Side-chain swaps in a nanobody against a heavy metal-binding domain-containing protein

The target is a heavy metal-binding domain-containing protein from Erysipelotrichales.

Target sequence, possibly a single domain: MIISALPYYLDQTVIEDLGYIYAYDDQLMLSRIVDDSIKEAMKELTKKAEKRGANAILGVHMTITENSRVMLSGQAVVIANVE

Starting nanobody, numbered sequentially along the chain: QVQLVESGGGPVEAGGSLRLSCAASGRTSSISTLAWFRQAPGKEREFLSVLDWSGGRTSIADSVKGRFTMSRDPAKITVYLQMNGLKPEDTAVYYCAATDFTILDEPLFGYLVDDWGQGTQVTVSS

This is the structural model for those sequences.
Amino acid sequence: MIISALPYYLDQTVIEDLGYIYAYDDQLMLSRIVDDSIKEAMKELTKKAEKRGANAILGVHMTITENSRVMLSGQAVVIANVE
Amino acid sequence: QVQLVESGGGPVEAGGSLRLSCAASGRTSSISTLAWFRQAPGKEREFLSVLDWSGGRTSIADSVKGRFTMSRDPAKITVYLQMNGLKPEDTAVYYCAATDFTILDEPLFGYLVDDWGQGTQVTVSS
């Protein structure tokens, strides 16, 4: 899965827009380390993107809530020439 | 369970050059991206360079662009950092990092690292 904080990845062409997605960290963790929460949220975001048939998530944005939960959001897409 | 071992660090005079190596072993098929970071005493870990393993594409931090170059040896799952024109401010512990995400962007890369190396010390004297 290609991850980009930018609305693009290199000079590659987006050939399909699969829509906006978001995910939170896994609430089952008893200890809250921000780095672990970011990785959990990214794993969940990637699962949603894969379910839609995406090969990339563009415009990835991170929000940390008052309860120290991490949310990641982005645009699930198919980009060309990805092997 | 990827093991990353850095080598090639050591003392060097200002203006000199070093080439660092990072050899990956273990479950290396899970590696999509490798990167170099450094950390000077009392400072935050600084991103230097990243390489997309399958595509061979790299990105270099502006602070070292023109002096540092990242490359790979596809036969060995090994990446290199060629450091030229070294300055005393380049003194740091240099770390190799790996992730199963394909990502060339800072600042998110550091949070997505799966495996860190132990680090190799570079000391640049004036």

All the structures and binding effects here are computed predictions, and none is measured.

1. The first variant changes the binder's leucine 108 to aspartate and leucine 112 to valine, both in CDR3. These leucines rest against target Val60 and Met42, respectively. Once the swaps are introduced, the nanobody becomes a weaker predicted binder, so the starting design stays. The variant has no reliable docked position, but a charge and a shorter side chain plausibly make poor partners for those greasy residues.

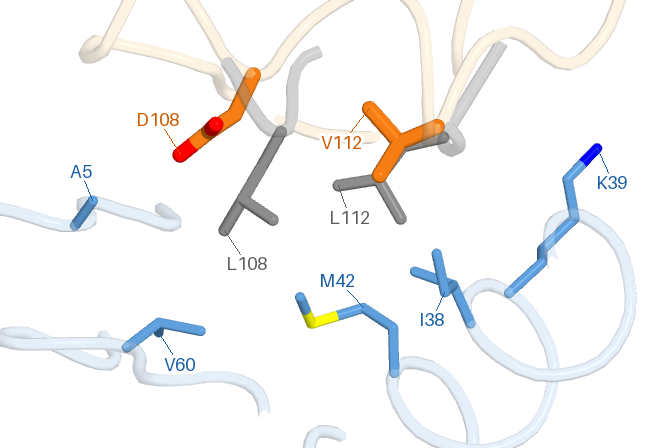
Leucine 108 to aspartate and leucine 112 to valine, overlaid on the earlier pose, with old side chains gray, new ones orange and target residues, including Met42 and Val60, blue. Each close-up shows one of several predicted models, with close polar atoms joined by dashes; some don't hold up in repeat predictions, and the text doesn't count them.

2. Also in CDR3, phenylalanine 101 goes to glutamate and isoleucine 103 to tyrosine. Both original residues touch target Ile3, and Phe101 also meets target Met42. So, this variant versus the starting design: it is predicted to bind more weakly and is dropped. Its placement is uncertain. A carboxylate on a hydrophobic patch is a likely cost, though the bulkier tyrosine could contribute.

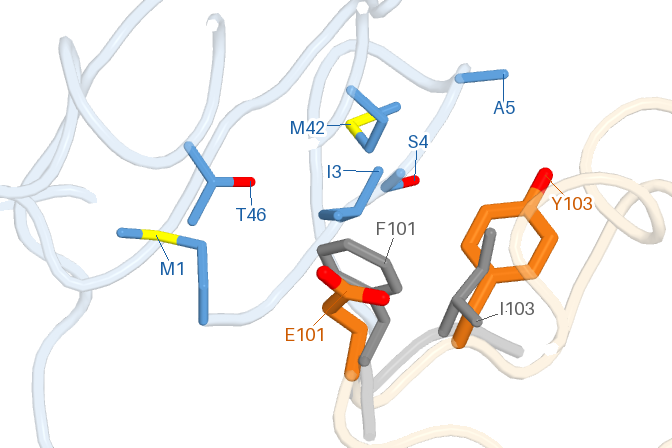
Phenylalanine 101 to glutamate and isoleucine 103 to tyrosine, with target Ile3, Met42 and their neighbours.

3. The binder's Asp114, in CDR3, forms a salt bridge with target Lys39. Aspartate 114 to asparagine is worth a look, because it leaves predicted binding about where it was. The neutral amide only grazes the lysine, which suggests the bridge adds little, as is common for ion pairs competing with water. The swap is not kept.

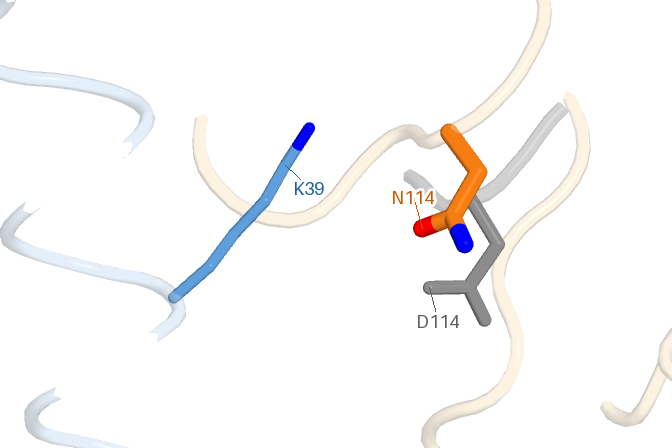
Aspartate 114 to asparagine, with target Lys39.

4. This variant changes threonine 102 to arginine and proline 107 to tyrosine in CDR3. Thr102 lies against target Ile2 and makes backbone hydrogen bonds with target Met1 and Ile3, while Pro107 has no lasting contact. The result: a far better predicted binder, and the best design so far. Arg102 keeps the Ile2 contact and the Ile3 bond, and Tyr107 settles onto target Ala5 and Leu6. Binder Leu108 also gains target Ala5, and binder Tyr111 gains target Met62. Broader hydrophobic contact may explain the improvement, but this variant cannot divide the credit between the swaps.

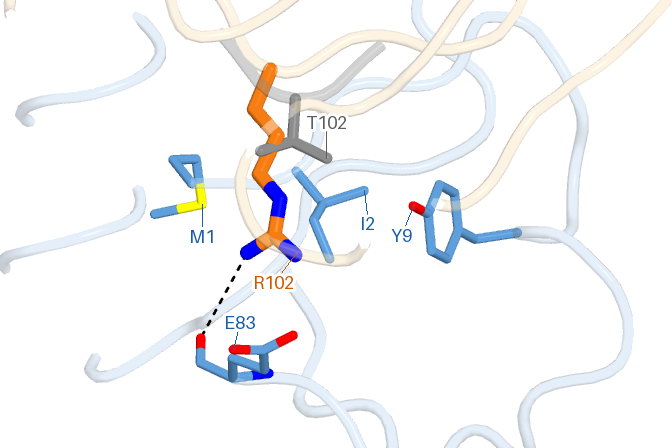
Threonine 102 to arginine, with target Met1, Ile2, Tyr9 and Glu83.

5. On that design, phenylalanine 101 goes to tyrosine and tyrosine 111 to arginine. Here Phe101 touches target Ile3, Met42 and Lys43, and Tyr111 touches target Ile38 and Met62. With both swaps in, predicted binding weakens, and neither is kept. Tyr101 loses Lys43, while Arg111 leaves Met62, holds Ile38 and forms a salt bridge with target Asp35. Binder Arg102 and Leu108 gain contacts near the target's N-terminus, but binder Asp114 loses its bridge. The added hydroxyl may fit poorly at 101, although the two effects are not separated.

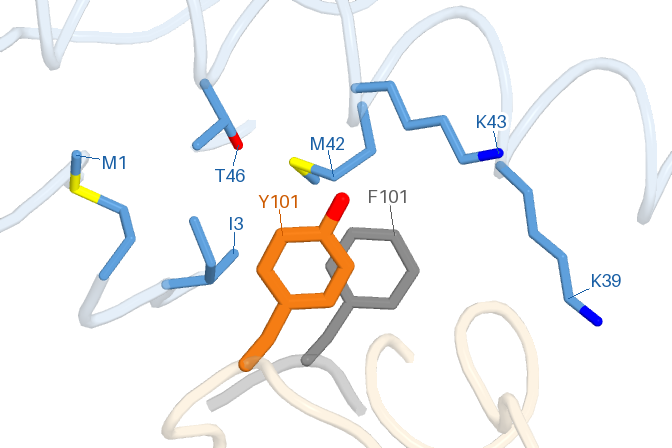
Phenylalanine 101 to tyrosine, with target residues including Ile3, Met42 and Lys43.

6. Next come glycine 110 to arginine and tyrosine 111 to arginine. Binder Gly110 has no regular partner, and Tyr111 sits on target Ile38 and Met62. Set against the best design so far, this variant is predicted to bind more tightly, and both swaps carry forward. Arg110 makes no consistent contact either, and Arg111 keeps only Ile38. Elsewhere, binder Leu108 gains target Ile3 and Ser4, and binder Leu112 gains Ile38, while binder Ile103 eases off Ile3. The loop may be seating itself better, since the arginines' own contacts don't explain the gain.

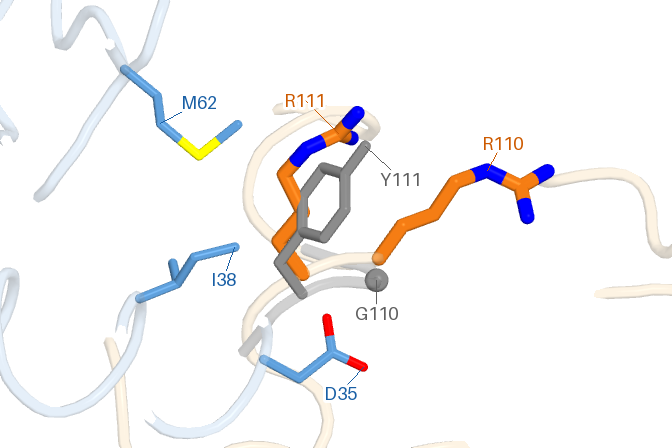
Glycine 110 to arginine and tyrosine 111 to arginine, with target Asp35, Ile38 and Met62.

7. The swaps are arginine 102 to isoleucine and aspartate 105 to tryptophan. Arg102 touches target Ile2 and hydrogen bonds to the target backbone at Ile3 and Glu83. Asp105, also in CDR3, fits against target Ser4 and Ala5 and bonds to the Ala5 backbone. The pair is worth a look, because it severely impairs predicted binding, and it is discarded. No dependable complex emerges. Neither new side chain can reproduce the old one's hydrogen bonding, and tryptophan may be too large.

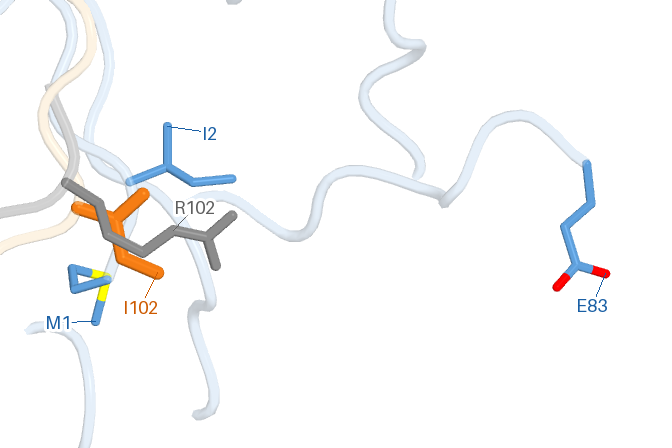
Arginine 102 to isoleucine, with target Met1, Ile2 and Glu83.

8. This variant returns arginine 102 to threonine and changes isoleucine 103 to threonine. Arg102 engages target Ile2, Ile3 and Glu83, while Ile103 just brushes Ile3. The two threonines: a worse predicted binder, not carried forward. Thr102 keeps Ile2 and Ile3 but loses Glu83, and Thr103 leans on Ile3 and bonds to its backbone. Binder Asp105 gains a bond to target Ser4, binder Asp52 loses one to target Tyr9, and binder Leu112 leaves target Ile38. Losing arginine's reach may outweigh the new bonds.

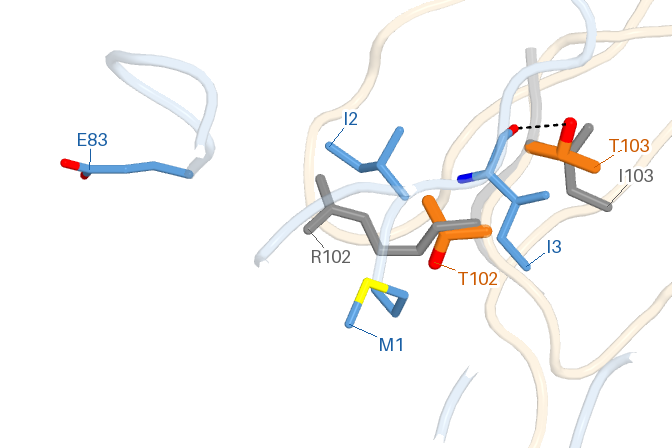
Arginine 102 to threonine and isoleucine 103 to threonine, with target Met1, Ile2, Ile3 and Glu83.

9. The binder's Arg111 lies against Ile38 on the target helix. Once arginine 111 to serine is introduced, the nanobody becomes a far weaker predicted binder, so arginine stays. Serine still touches Ile38, and the contacts alone don't account for the drop. A long side chain may cover the helix more fully, or a positive charge may suit nearby target Asp35.

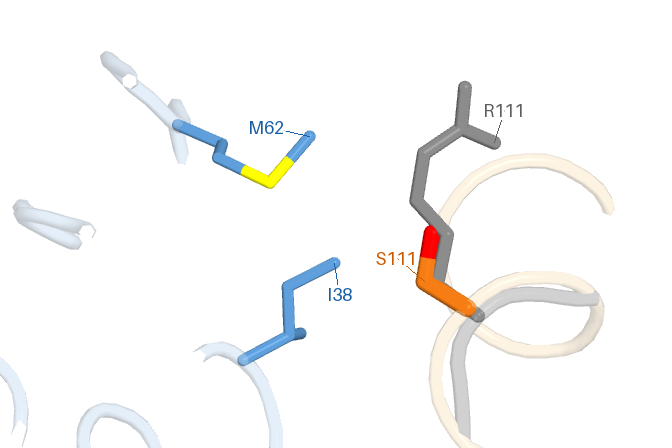
Arginine 111 to serine, with target Ile38 and Met62.

10. Here serine 54 goes to tyrosine in CDR2, and aspartate 105 to leucine in CDR3. Ser54 skims target Glu83, and Asp105 sits on target Ser4 and Ala5, bonding to the latter's backbone. So, this variant versus the best design so far: it is predicted to bind far more weakly and is dropped. It has no trustworthy pose. Leucine is close to aspartate in size but cannot accept that hydrogen bond, which is one possible cause, and crowding by tyrosine is another.

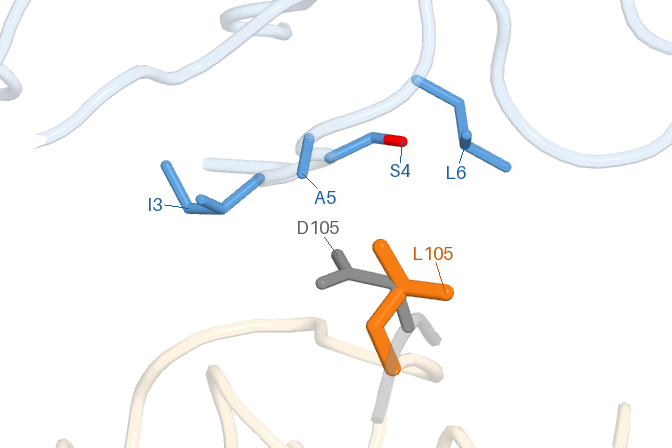
Aspartate 105 to leucine, with target Ile3, Ser4, Ala5 and Leu6.

11. This variant pairs aspartate 105 to glutamate with arginine 111 to tyrosine. Asp105 contacts target Ser4 and Ala5, and Arg111 contacts target Ile38. The combination deserves a look, because it weakens predicted binding, and it is set aside. Glu105 hydrogen bonds to Ser4 and the Ala5 backbone, and Tyr111 covers target Asp35 and Ile38. Binder Tyr107 and Leu108 pick up target Met62, and binder Ile103 regains target Ile3. However, binder Phe101 and Leu108 both lose Ile3, and Leu108 also loses Ser4. That shift in packing may be the cost, and either swap could cause it.

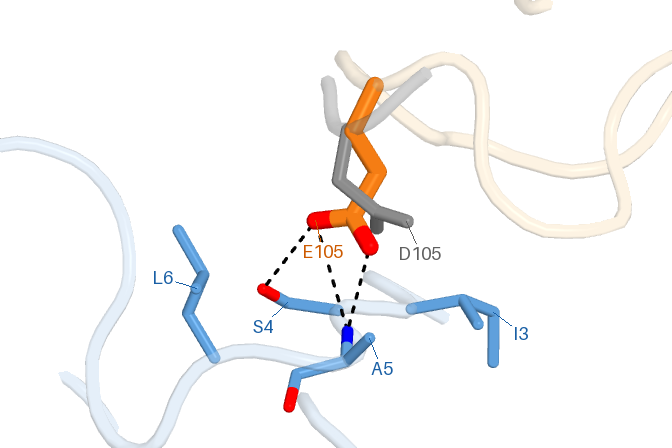
Aspartate 105 to glutamate, with target Ile3, Ser4, Ala5 and Leu6.

12. The swaps are glycine 55 to lysine in CDR2 and valine 113 to tyrosine in CDR3. Gly55 makes glancing contact with target Glu83, and the backbone of Val113 hydrogen bonds to target Lys39. The outcome: a much worse predicted binder, with neither swap kept. The binding geometry is too uncertain to show why. Both swaps add bulk, and replacing glycine can strain a turn, so either loop might be distorted.

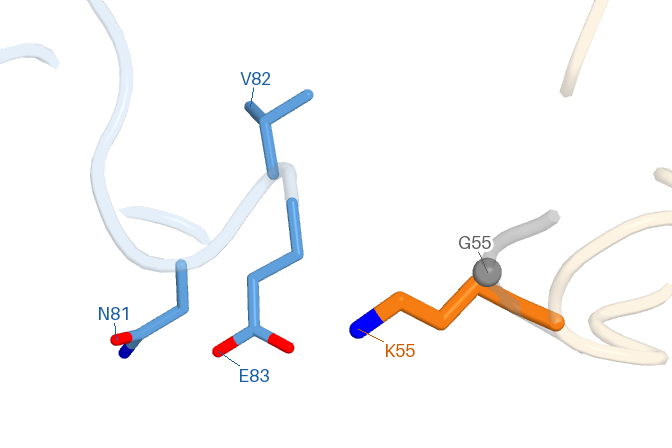
Glycine 55 to lysine, with target Asn81, Val82 and Glu83.

13. Isoleucine 103 to threonine now comes alone, at a binder position that scarcely reaches target Ile3. Once it is introduced, the nanobody becomes a tighter predicted binder and the best design so far. Thr103 hydrogen bonds to the Ile3 backbone, while binder Leu112 gives up target Ile38. A small hydroxyl side chain probably suits the strand's exposed backbone better than a loosely packed hydrocarbon. Variant 8 differs from this one only in having threonine at 102, so its setback traces to losing Arg102.

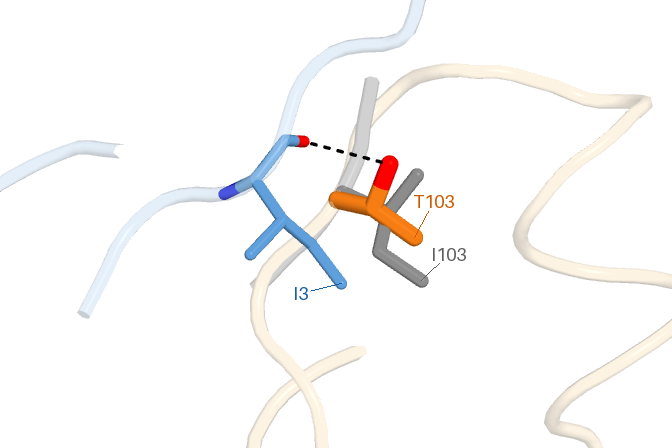
Isoleucine 103 to threonine, with target Ile3.

14. With Thr103 in place, the binder's phenylalanine 101 goes to leucine. The ring nestles against target Ile3, Met42 and Lys43. Compared with the best design so far, the leucine variant is expected to bind far more weakly, and phenylalanine stays. Leucine keeps Ile3 and Met42 but misses Lys43, as tyrosine does in variant 5. Being hydrophobic seems insufficient here, and the site probably favors the size and flat shape of a plain phenyl ring.

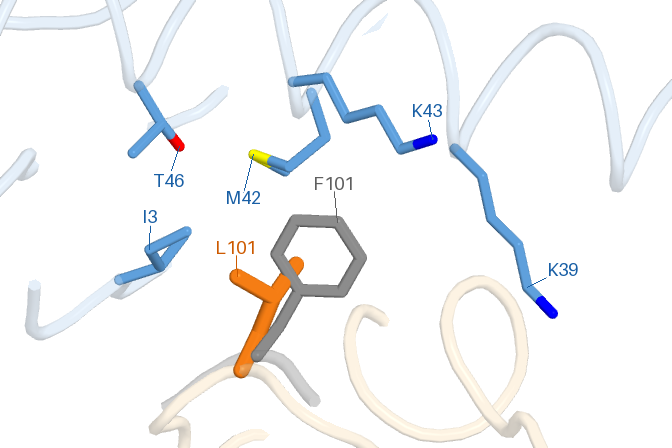
Phenylalanine 101 to leucine, with target Ile3, Lys39, Met42, Lys43 and Thr46.

15. This variant changes aspartate 52 to glycine in CDR2 and leucine 108 to aspartate in CDR3. Asp52 lightly touches target Tyr9, and Leu108 lies across target Ile3, Ser4 and Ala5. The pair merits a look, because it greatly impairs predicted binding, and it is dropped. As in variant 1, which also carries Asp108, the binder cannot be placed reliably. Burying a charge there is the common suspect, though that swap is not alone in either variant.

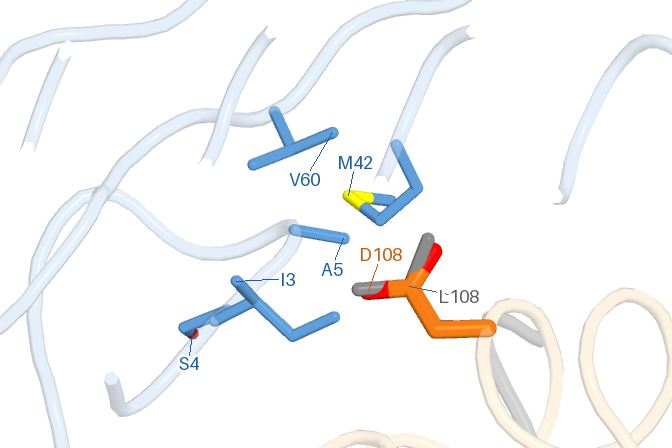
Leucine 108 to aspartate, overlaid on the earlier pose, with target Ile3, Ser4, Ala5, Met42 and Val60.

16. In CDR2, the binder's Arg57 rests on target Leu10. Arginine 57 to lysine: essentially no change in predicted binding, so arginine remains. Lysine touches the same leucine. Both side chains have a long hydrocarbon stem, which probably matters more to this contact than the particular charged group at the tip.

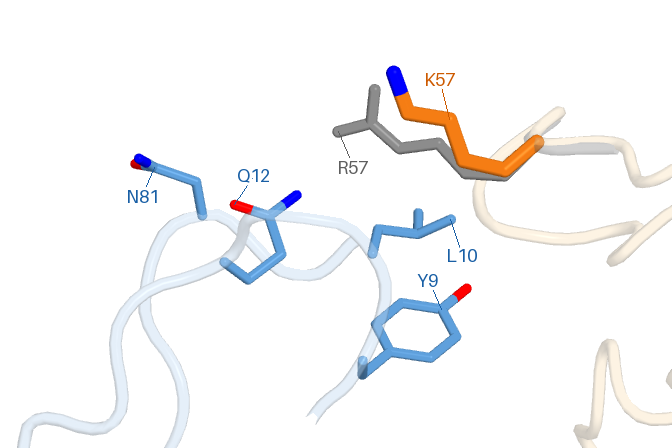
Arginine 57 to lysine, with target Tyr9, Leu10, Gln12 and Asn81.

17. The swaps are arginine 102 to isoleucine and aspartate 105 to asparagine. Arg102 now touches target Met1 and Ile2 and bonds to the target backbone at Ile3 and Glu83, while Asp105 bonds to target Ser4 and the Ala5 backbone. With both introduced, predicted binding becomes far weaker, and neither is kept. No convincing pose is found. Isoleucine lacks arginine's reach and polar tip, and asparagine is a weaker hydrogen bond acceptor than aspartate, so both could contribute.

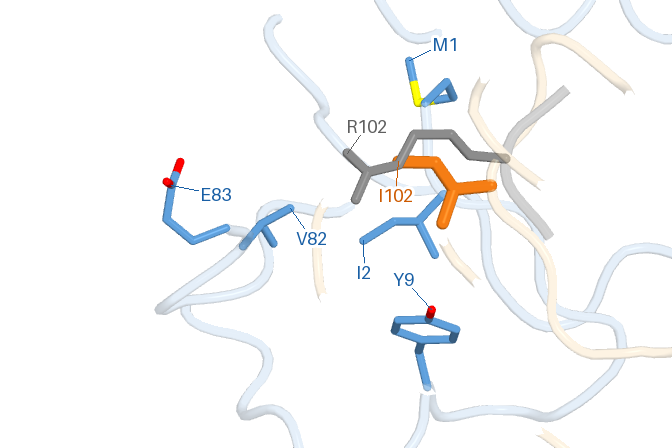
Arginine 102 to isoleucine, with target Met1, Ile2, Tyr9, Val82 and Glu83.

18. This variant changes only the binder's arginine 102 to tyrosine. The arginine links target Met1, Ile2 and Ile3 with Glu83 at the other end of the target sequence. So, tyrosine versus the best design so far: it is predicted to bind far more weakly and is discarded. Tyr102 preserves the Ile2 contact and the backbone bond with Ile3, but loses Met1 and Glu83. Threonine also misses Glu83, which suggests this position wants a long, flexible hydrogen bond donor.

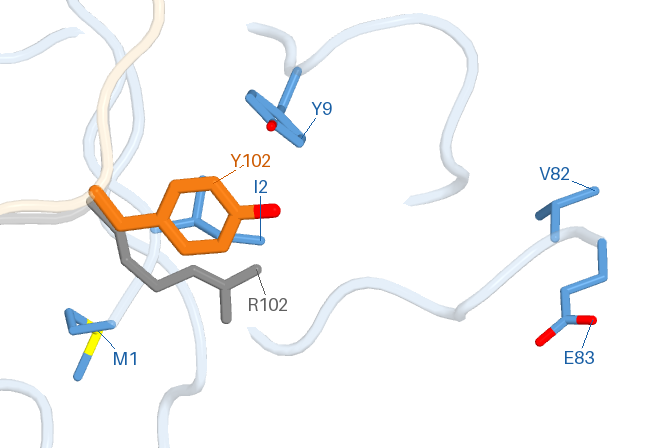
Arginine 102 to tyrosine, with target Met1, Ile2, Tyr9, Val82 and Glu83.

19. The binder's Glu106, in CDR3, has no persistent contact with the target. Glutamate 106 to isoleucine is worth a look, because it impairs predicted binding, and glutamate stays. Isoleucine finds no regular partner either. Binder Asp105 loses its packing against target Ser4, while binder Arg57 gains a salt bridge with target Asp11. The effect is probably indirect, with a branched, greasy residue altering the loop's shape.

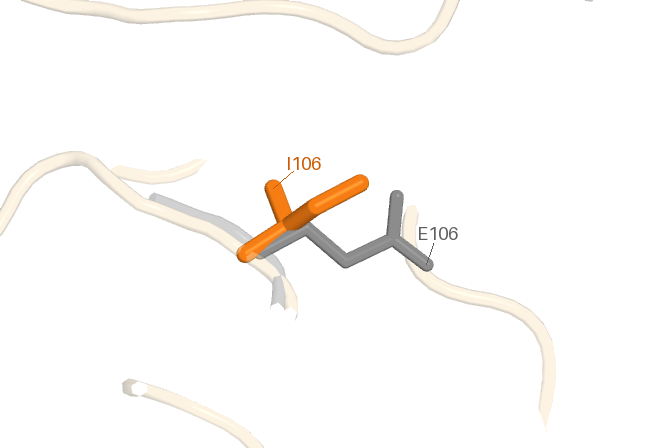
Glutamate 106 to isoleucine, with no target residue near enough to draw.

The best design overall is variant 13, which has a confidently modelled interface and is predicted to bind far better than the start. It carries threonine 102 to arginine, isoleucine 103 to threonine, proline 107 to tyrosine, glycine 110 to arginine and tyrosine 111 to arginine.

Final nanobody: QVQLVESGGGPVEAGGSLRLSCAASGRTSSISTLAWFRQAPGKEREFLSVLDWSGGRTSIADSVKGRFTMSRDPAKITVYLQMNGLKPEDTAVYYCAATDFRTLDEYLFRRLVDDWGQGTQVTVSS

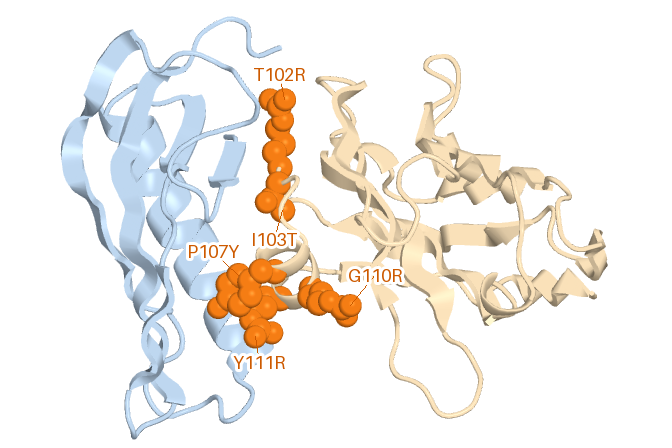
The whole final complex, with the target pale blue, the binder pale orange and side chains that differ from the start as orange spheres.

For this target, the predictions favor a CDR3 that hydrogen bonds along the N-terminal strand and covers the hydrophobic surface between it and the helix. Along the strand, they favor binder Arg102 reaching the backbone of target Glu83, and a small hydroxyl residue, Thr103, bonding to the backbone of target Ile3. Binder Asp105 suits target Ser4 and Ala5, although its replacements all come with a second swap.

For packing, the predictions favor binder Phe101 against target Ile3, Met42 and Lys43, and a long side chain at 111, arginine here, over target Ile38. Binder Leu108 and Leu112 look best left in place, and Tyr107 and Arg110 are worth keeping, though the evidence for all four comes from paired swaps. Binder Leu104, never varied, covers target Tyr9 and Leu10, and the backbone of binder Val113 holds target Lys39. There is some freedom at binder positions 57 and 114, where lysine and asparagine, respectively, are tolerated.

The predictions argue against losing the ring at 101, replacing the arginine at 102 or shrinking 111 to serine, and less directly against acidic residues at 101 or 108 and greasy ones at 105. They also favor glutamate over isoleucine at 106, so even a loop residue without a target partner needs care.